Proline, alanine and leucine side chains offer a partner no hydrogen bonds, so a site rich in them must be recognized through shape and through whatever backbone or polar groups lie nearby. This site on a DUF4442 domain-containing protein from Deinococcus poses that problem across a proline-rich N-terminal segment, a partly polar loop and a helix bearing a tyrosine.

The target's sequence is: MTQATLPAPAVQAVKAALHAIPMNATVGVQITDVGLGWASGECPDTPPFRNHLGTIHAGAQFLLAEAVSGAAFAGAFVQYVGEAVPLIEKLETHYVGRAVGDLTARAEIDPAALPAAYAEYQADGRARLPVKVTVKDGEDKPVMEAQAHWYLRRRPQDK

The starting design, an 82-residue minibinder that faces it with four strands, is: GAEIIILEEKIDENGNTIFAFVILLDDEKGNIYAHAAFYRLKPNGKLEKKVFPFEVFPKDDKEKLEEVLEKYRKELEEWKAQ

Predicted structure:
């Protein structure tokens, strides 16, 4: 089972949180689906975000990768919503082709890494996981690959 | 691999959104890690939840899996009654 889905309210909550971020909304980044440790998204190819060569600006590709990796990470830790704060620590990117046409992206966490991450969070109130992202252009060609390093920390509790 | 079992997903008679699920993770070393999470979103926006510690057992132990799921179903009914 590599495509576990989440309950609909959880999916909508993750989407709403990411879509409400003004930079994502301005660029047009949308999360299309969210599961346990995976997510997909898209970003339209619009004139304001092209360079003079007609390719999509690397910054838009970066933003899509960041957002989709955040959605996958949030999906992996949905059971801790409300008690924990996710933060991105590092996003490594490799631009491997010119991007033409609407972008799509898929982010995945290795499911085999989840048990140890959950155990660390339960014991210490924190966890770290890498999230792998592939961004494709409108011709379904990979144009950017990324590894996002996310961190989860339990919020301090009042007594 | 990873699997989610939906225990409940509905709006109850008081307008609360109830959703509850079990996460099952295969560690690819012959073990299943399982735990449940229950949520109640009240009409006033207050969120109540209960998240269980992991249960760990051999993936081929179907009796243990059913025992764990039955425990979570009983826990869910008790929690919903609060």
């Amino acid at each position: 089972m590599t495509q576990a889905t989440l309950p609909a309210p959880a999916v909508q909550a993750v989407k709403a949180a990411l879509h409400a971020i003004p930079m994502n909304a301005t660029v047009g980044v949308q999360i299309t689906d969210v599961g346990l440790g995976w997510a997909s998204g898209e970003c339209p190819d619009t004139p304001p975000f092209r360079n003079h060569l007609g390719t999509i600006h690397a910054g838009a590709q970066f933003l899509l990768a960041e957002a989709v990796s955040g959605a996958a990470f949030a999906g992996a830790f949905v059971q801790y919503v409300g008690e924990a704060v996710p933060l991105i620590e590092k996003l490594e990117t490799h631009y491997v082709g010119r991007a033409v046409g609407d972008l799509t992206a898929r982010a995945e966490i290795d499911p085999a890494a989840l048990p140890a991450a959950y155990a660390e969070y339960q014991a210490d109130g924190r966890a770290r996981l890498p999230v792998k992202v592939t961004v494709k252009d409108g011709e379904d060609k990979p144009v950017m690959e990324a590894q996002a390093h996310w961190y989860l920390r339990r919020r301090p509790q009042d007594k | 691999g990873a699997e989610i079992i939906i225990l409940e997903e509905k709006i109850d008679e008081n307008g609360n959104t109830i959703f509850a699920f079990v996460i099952l993770l295969d560690d690819e070393k012959g073990n299943i890690y399982a735990h449940a999470a229950f949520y109640r979103l009240k009409p006033n926006g207050k969120l109540e939840k209960k998240v269980f510690p992991f249960e760990v057992f051999p993936k081929d132990d179907k009796e243990k899996l059913e025992e764990v799921l039955e425990k979570y179903r009983k826990e869910l009914e008790e929690w919903k009654a609060q």

All structures and binding changes here are computed by a model that assesses predicted interfaces; none is measured. Each mutant is made from and compared with the best design so far, called the reference.

The first mutant is I4V, on the binder's first strand, and its predicted interface is likely better than that of the starting reference. Isoleucine lies against target L6 and L36. Valine, one carbon smaller, keeps L36 and trades L6 for target A4 and T5. Farther off, binder K49 gains a hydrogen bond to the backbone of target Q79, while binder Y39 loses touch with target V81. The smaller side chain may let the target's N-terminal segment settle more comfortably. I4V is carried forward.

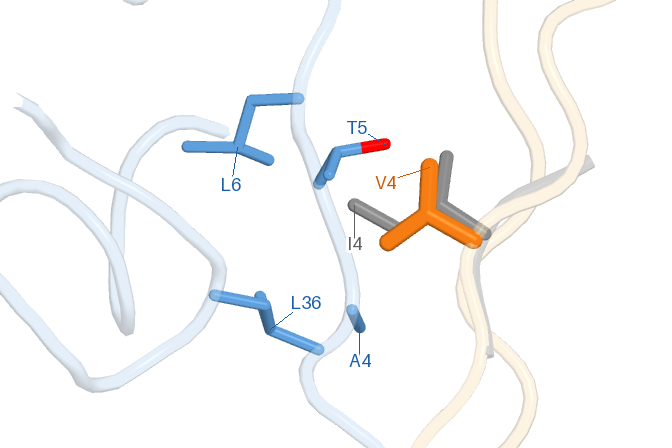
I4V with target A4, T5, L6 and L36, showing the old side chain in gray, the new one in orange and target residues in blue. Only one of the repeated predictions is pictured each time, with dashes for its possible hydrogen bonds; a bond that most other predictions lack is treated as absent in the text.

Mutant T17F, on the second strand, is predicted to be strongly affinity-lowering. Threonine rests against target P9, but with phenylalanine the model cannot place the binder reliably. There are no new contacts to interpret, though a reasonable inference is that the ring is too large for the space beside the proline.

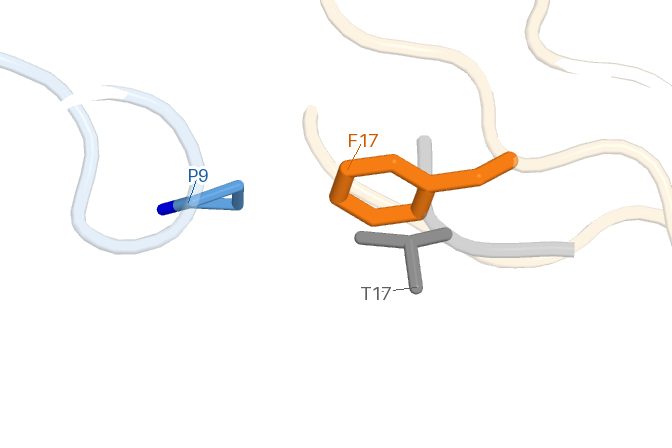
T17F beside target P9.

Taken on its own, the loop swap F54H appears binding-neutral in the model. Phenylalanine leans on target Y118, whereas histidine finds no lasting partner. Binder H35 picks up contact with Y118 while losing its hold on target Q79, and binder K49 also loses its bond to Q79. The new contact may offset some of these losses, but the contacts do not fully explain the tie. The reference keeps F54.

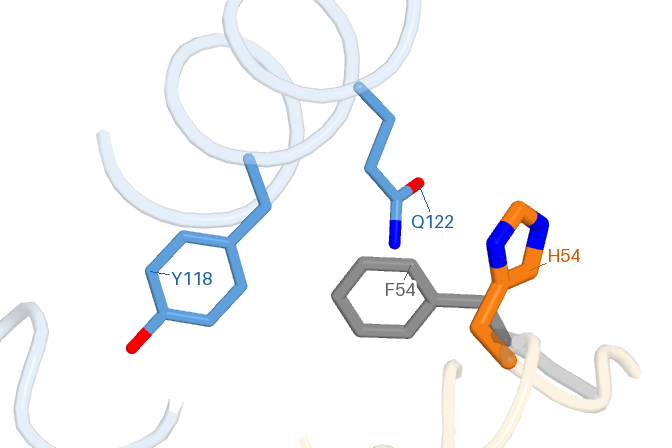
F54H with target Y118 and Q122.

The binder with L25F, on the second strand, is expected to bind far less avidly than the reference. Leucine fits against L114, P115 and Y118 of the target helix, and the mutant yields no trustworthy complex. Both side chains are hydrophobic, so shape is the likely difficulty: a broad, rigid ring may not fit where a branched chain does.

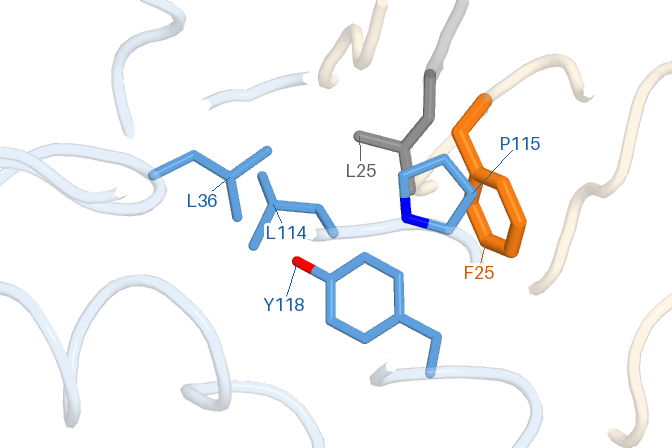
L25F among target L36, L114, P115 and Y118.

The modelled interface for F54L is likely better than that of the reference. Leucine keeps the contact with target Y118 and adds A119, and the binder backbone at both L54 and F52 now hydrogen-bonds to target Q122. Binder H35 also gains a hydrogen bond to target Y80 and contact with Y118. A compact nonpolar side chain seems to let this loop approach the helix in a way that neither ring does. The reference becomes I4V+F54L.

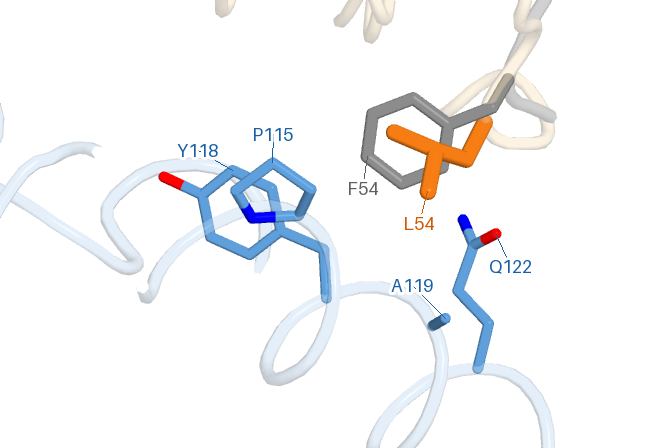
F54L with target P115, Y118, A119 and Q122.

Mutant E9W, on the first strand, is computed to lower affinity sharply. Glutamate runs along target P7, A8 and P9 and hydrogen-bonds to the backbone of A8. With tryptophan, no dependable binding arrangement emerges. Prolines lack a backbone NH, so A8 is the only donor in that three-residue stretch. A carboxylate can accept its hydrogen bond and an indole cannot take over that role, which, along with bulk, may account for the loss.

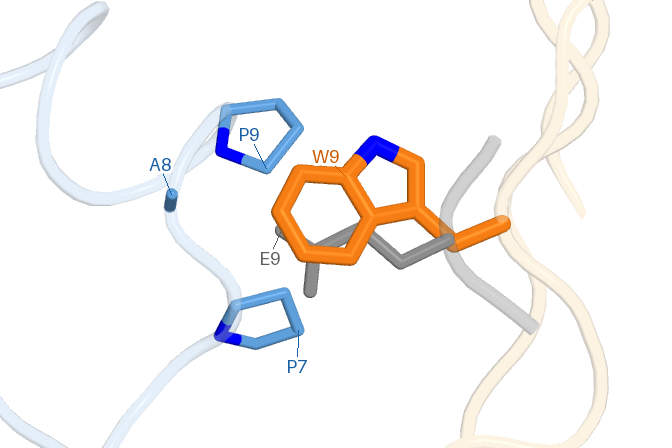
E9W beside target P7, A8 and P9.

By itself, E9M appears in the prediction to disfavor binding heavily. Methionine retains only the contact with target P9, and the bond to A8 disappears. Binder T17 also loses P9, binder H35 switches its hydrogen bond from target Y80 to Q122, and binder Y39 gains contact with target V81. Since methionine is flexible and close to glutamate in size, the missing carboxylate is a likelier cause than crowding.

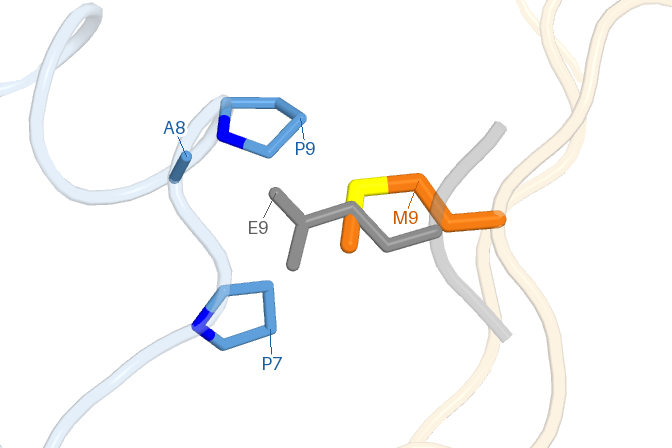
E9M beside target P7, A8 and P9.

With the loop swap E28F, the binder is predicted to bind less avidly than the reference. Glutamate only grazes target A112, and phenylalanine makes no persistent contact, so the interface offers little explanation. One possibility is that the swap leaves a hydrophobic ring exposed where a charged group is comfortable in water.

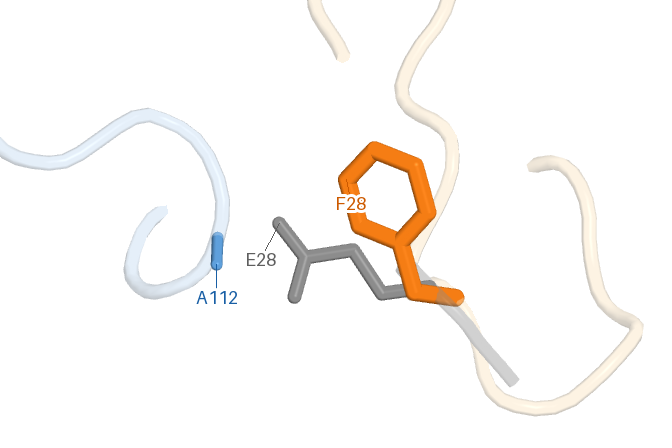
E28F near target A112.

For E9I, the computed interface is likely worse than that of the reference. Isoleucine touches only target P7 and makes no hydrogen bond to A8. Elsewhere, binder T17 loses target P9, binder F21 loses target Q79, and binder H35 loses its bond to target Y80. The penalty is smaller than with methionine or tryptophan, but nonpolar packing again seems a poor substitute for glutamate's bond to the backbone.

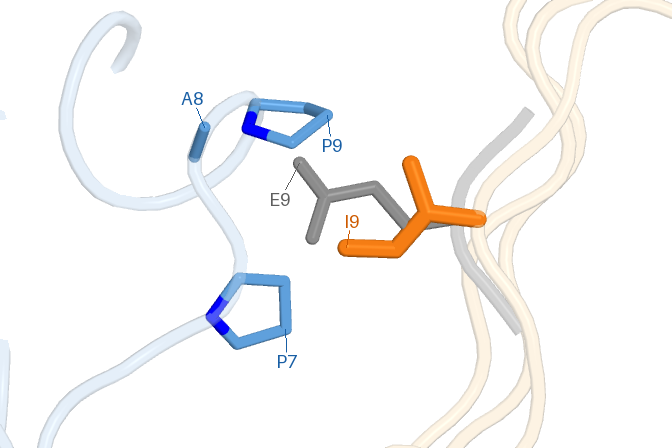
E9I beside target P7, A8 and P9.

Mutant H35Q, on the third strand, is predicted to be affinity-enhancing. Glutamine preserves histidine's hydrogen bonds to target Q79 and Y80 while giving up its packing against Q79 and Y118. Binder D27 now meets target P115 and binder L54 presses against target Q122, although the bonds from binder K49 to Q79 and from binder F52 to Q122 are lost. With gains and losses so mixed, the cause is uncertain; a flexible amide may satisfy the same polar partners while letting nearby loops sit better on the helix. The reference is now I4V+H35Q+F54L.

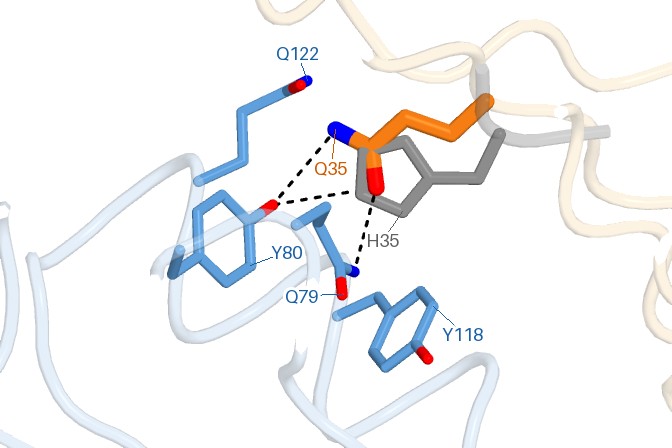
H35Q with target Q79, Y80, Y118 and Q122.

Taken alone, L54E appears to disfavor binding strongly in the model. Glutamate still reaches target Y118 and Q122, but leucine's contact with A119 and its backbone hydrogen bond to Q122 both vanish. Placing a charge against this largely nonpolar patch probably also costs hydration, with no salt bridge to repay it. L54 stays.

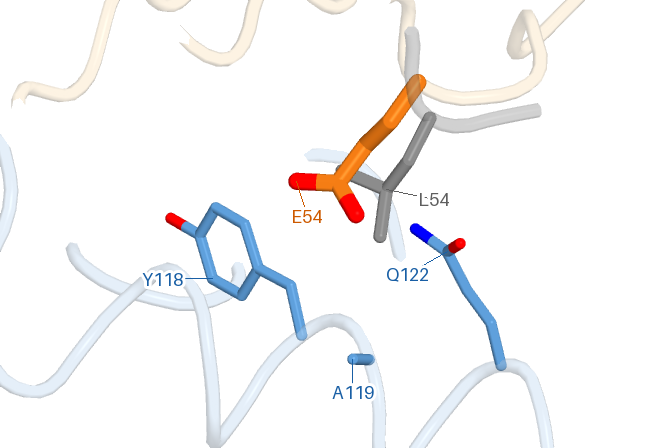
L54E with target Y118, A119 and Q122.

The binder with E9N is expected to hold the target far more weakly than the reference does. Where glutamate lies against target P7 and P9 and bonds to the A8 backbone, asparagine merely brushes A8 and P9. Asparagine can accept hydrogen bonds, but it is one carbon shorter and uncharged. Polarity alone thus seems insufficient, and the position may need reach, charge or both.

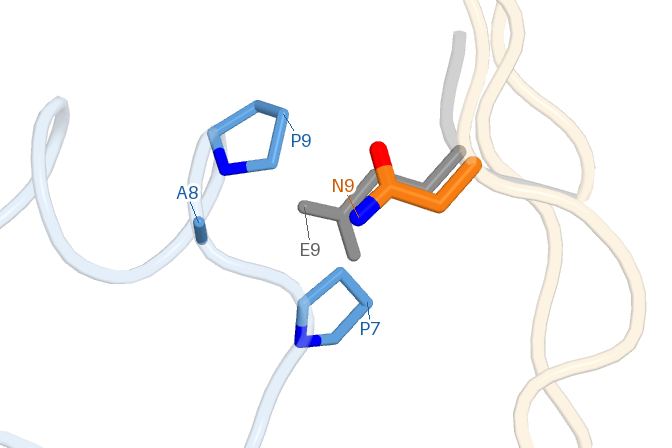
E9N beside target P7, A8 and P9.

The predicted interface for L47I, on the fourth strand, is likely equal to that of the reference. Leucine has only a glancing contact with target V81, and isoleucine has none that lasts. The backbone of target Q79 gains a hydrogen bond from binder K49 and loses one from binder Y39. This looks like an even exchange following a mild swap at the rim, and the reference is unchanged.

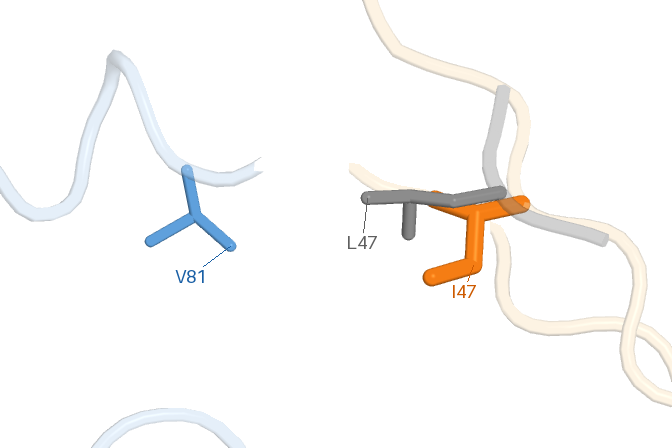
L47I near target V81.

Mutant I6V, on the first strand, is modelled as affinity-preserving. Isoleucine sits against target P7, which the shorter valine scarcely reaches, and binder V4 loses contact with target A4. The packing at position 6 may contribute little because binder E9, F19 and F21 also cover that proline. The swap is not carried forward.

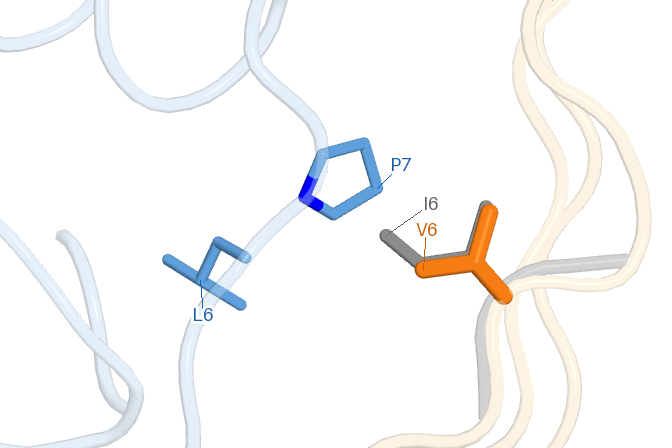
I6V with target L6 and P7.

On its own, L25K appears in the model to disfavor binding severely. Leucine nestles against target L114, P115 and Y118, whereas the lysine mutant cannot be positioned on the target with any certainty. A charged amine is probably costly to bury on this nonpolar face. Together with L25F, this suggests that the position needs both hydrophobicity and a suitable shape. L25 remains.

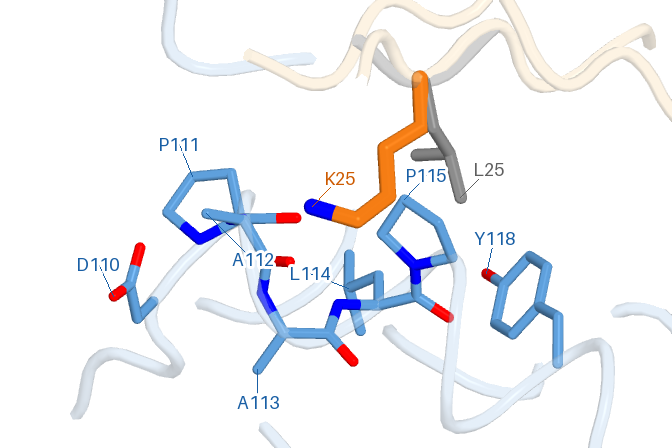
L25K laid onto the earlier design's pose, with target residues D110 through P115 and Y118.

The binder with A37G, on the third strand, is expected to bind about as avidly as the reference. Removing alanine's methyl group ends its steady contact with target Q79, and binder Y39 loses a hydrogen bond to the backbone of target V78. Several other binder side chains still surround Q79, which may explain the tolerance. The reference keeps alanine.

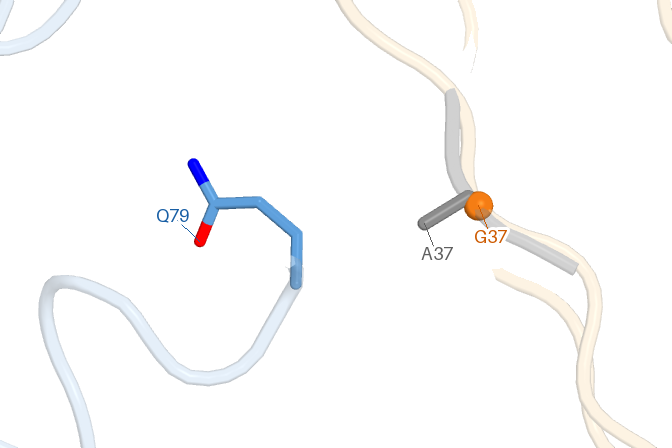
A37G beside target Q79.

The computed interface for F21P, on the second strand, is likely worse than that of the reference. Phenylalanine spans target P7, V78 and Q79, but proline reaches only P7. Binder V4 shifts from target A4 to T5, and binder K49 regains its bond to the Q79 backbone. Losing a ring that bridges two parts of the site probably hurts, and proline, with no backbone NH, may also disturb the binder's sheet. F21 is retained.

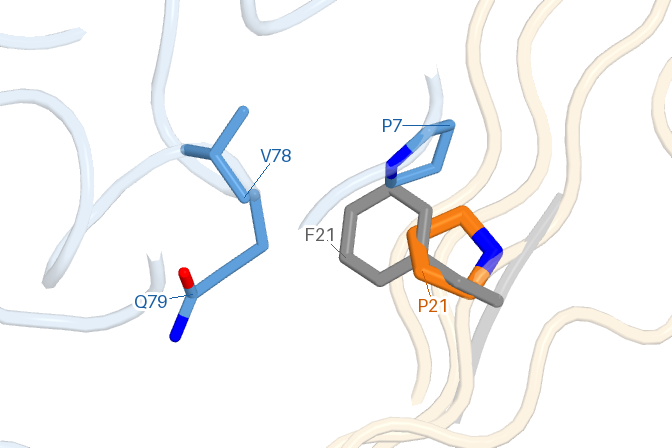
F21P with target P7, V78 and Q79.

The best design of the series is I4V+H35Q+F54L, whose interface is predicted with confidence and ranks far above that of the start.

Its sequence is: GAEVIILEEKIDENGNTIFAFVILLDDEKGNIYAQAAFYRLKPNGKLEKKVFPLEVFPKDDKEKLEEVLEKYRKELEEWKAQ

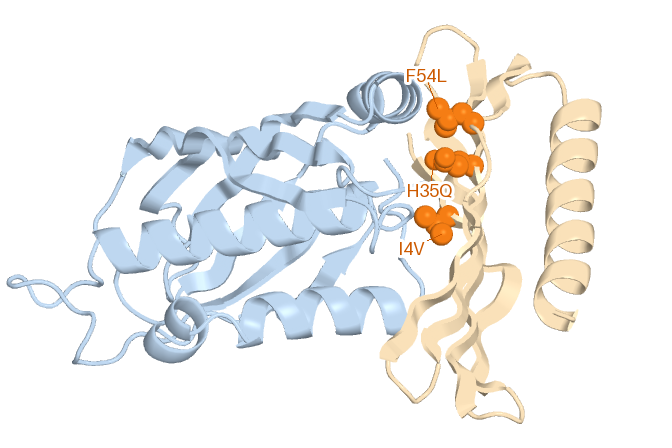
The whole final complex, with the target in pale blue, the binder in pale orange and the side chains changed by I4V+H35Q+F54L as orange spheres.

The predictions favor a binder that combines closely fitted nonpolar side chains with a few well-placed polar groups. Along the target's N-terminal segment, they prefer glutamate at binder position 9, bonded to the backbone of target A8, over every replacement tried, and valine over isoleucine at position 4. Against the helix around target Y118, they prefer leucine at binder positions 25 and 54. Around target Q79, they favor phenylalanine at binder position 21 and a hydrogen-bonding glutamine at 35. Binder Y39 and K49 add bonds to the target backbone, and K49 a salt bridge to target E83, though neither is varied here.

Mild swaps at binder positions 6, 37 and 47 make little predicted difference. The changes to avoid, by these predictions, are bulky rings at binder positions 9, 17, 25 and 28, lysine at 25 or glutamate at 54 against the target helix, proline in the strand at 21, and a shorter or nonpolar side chain in place of binder E9.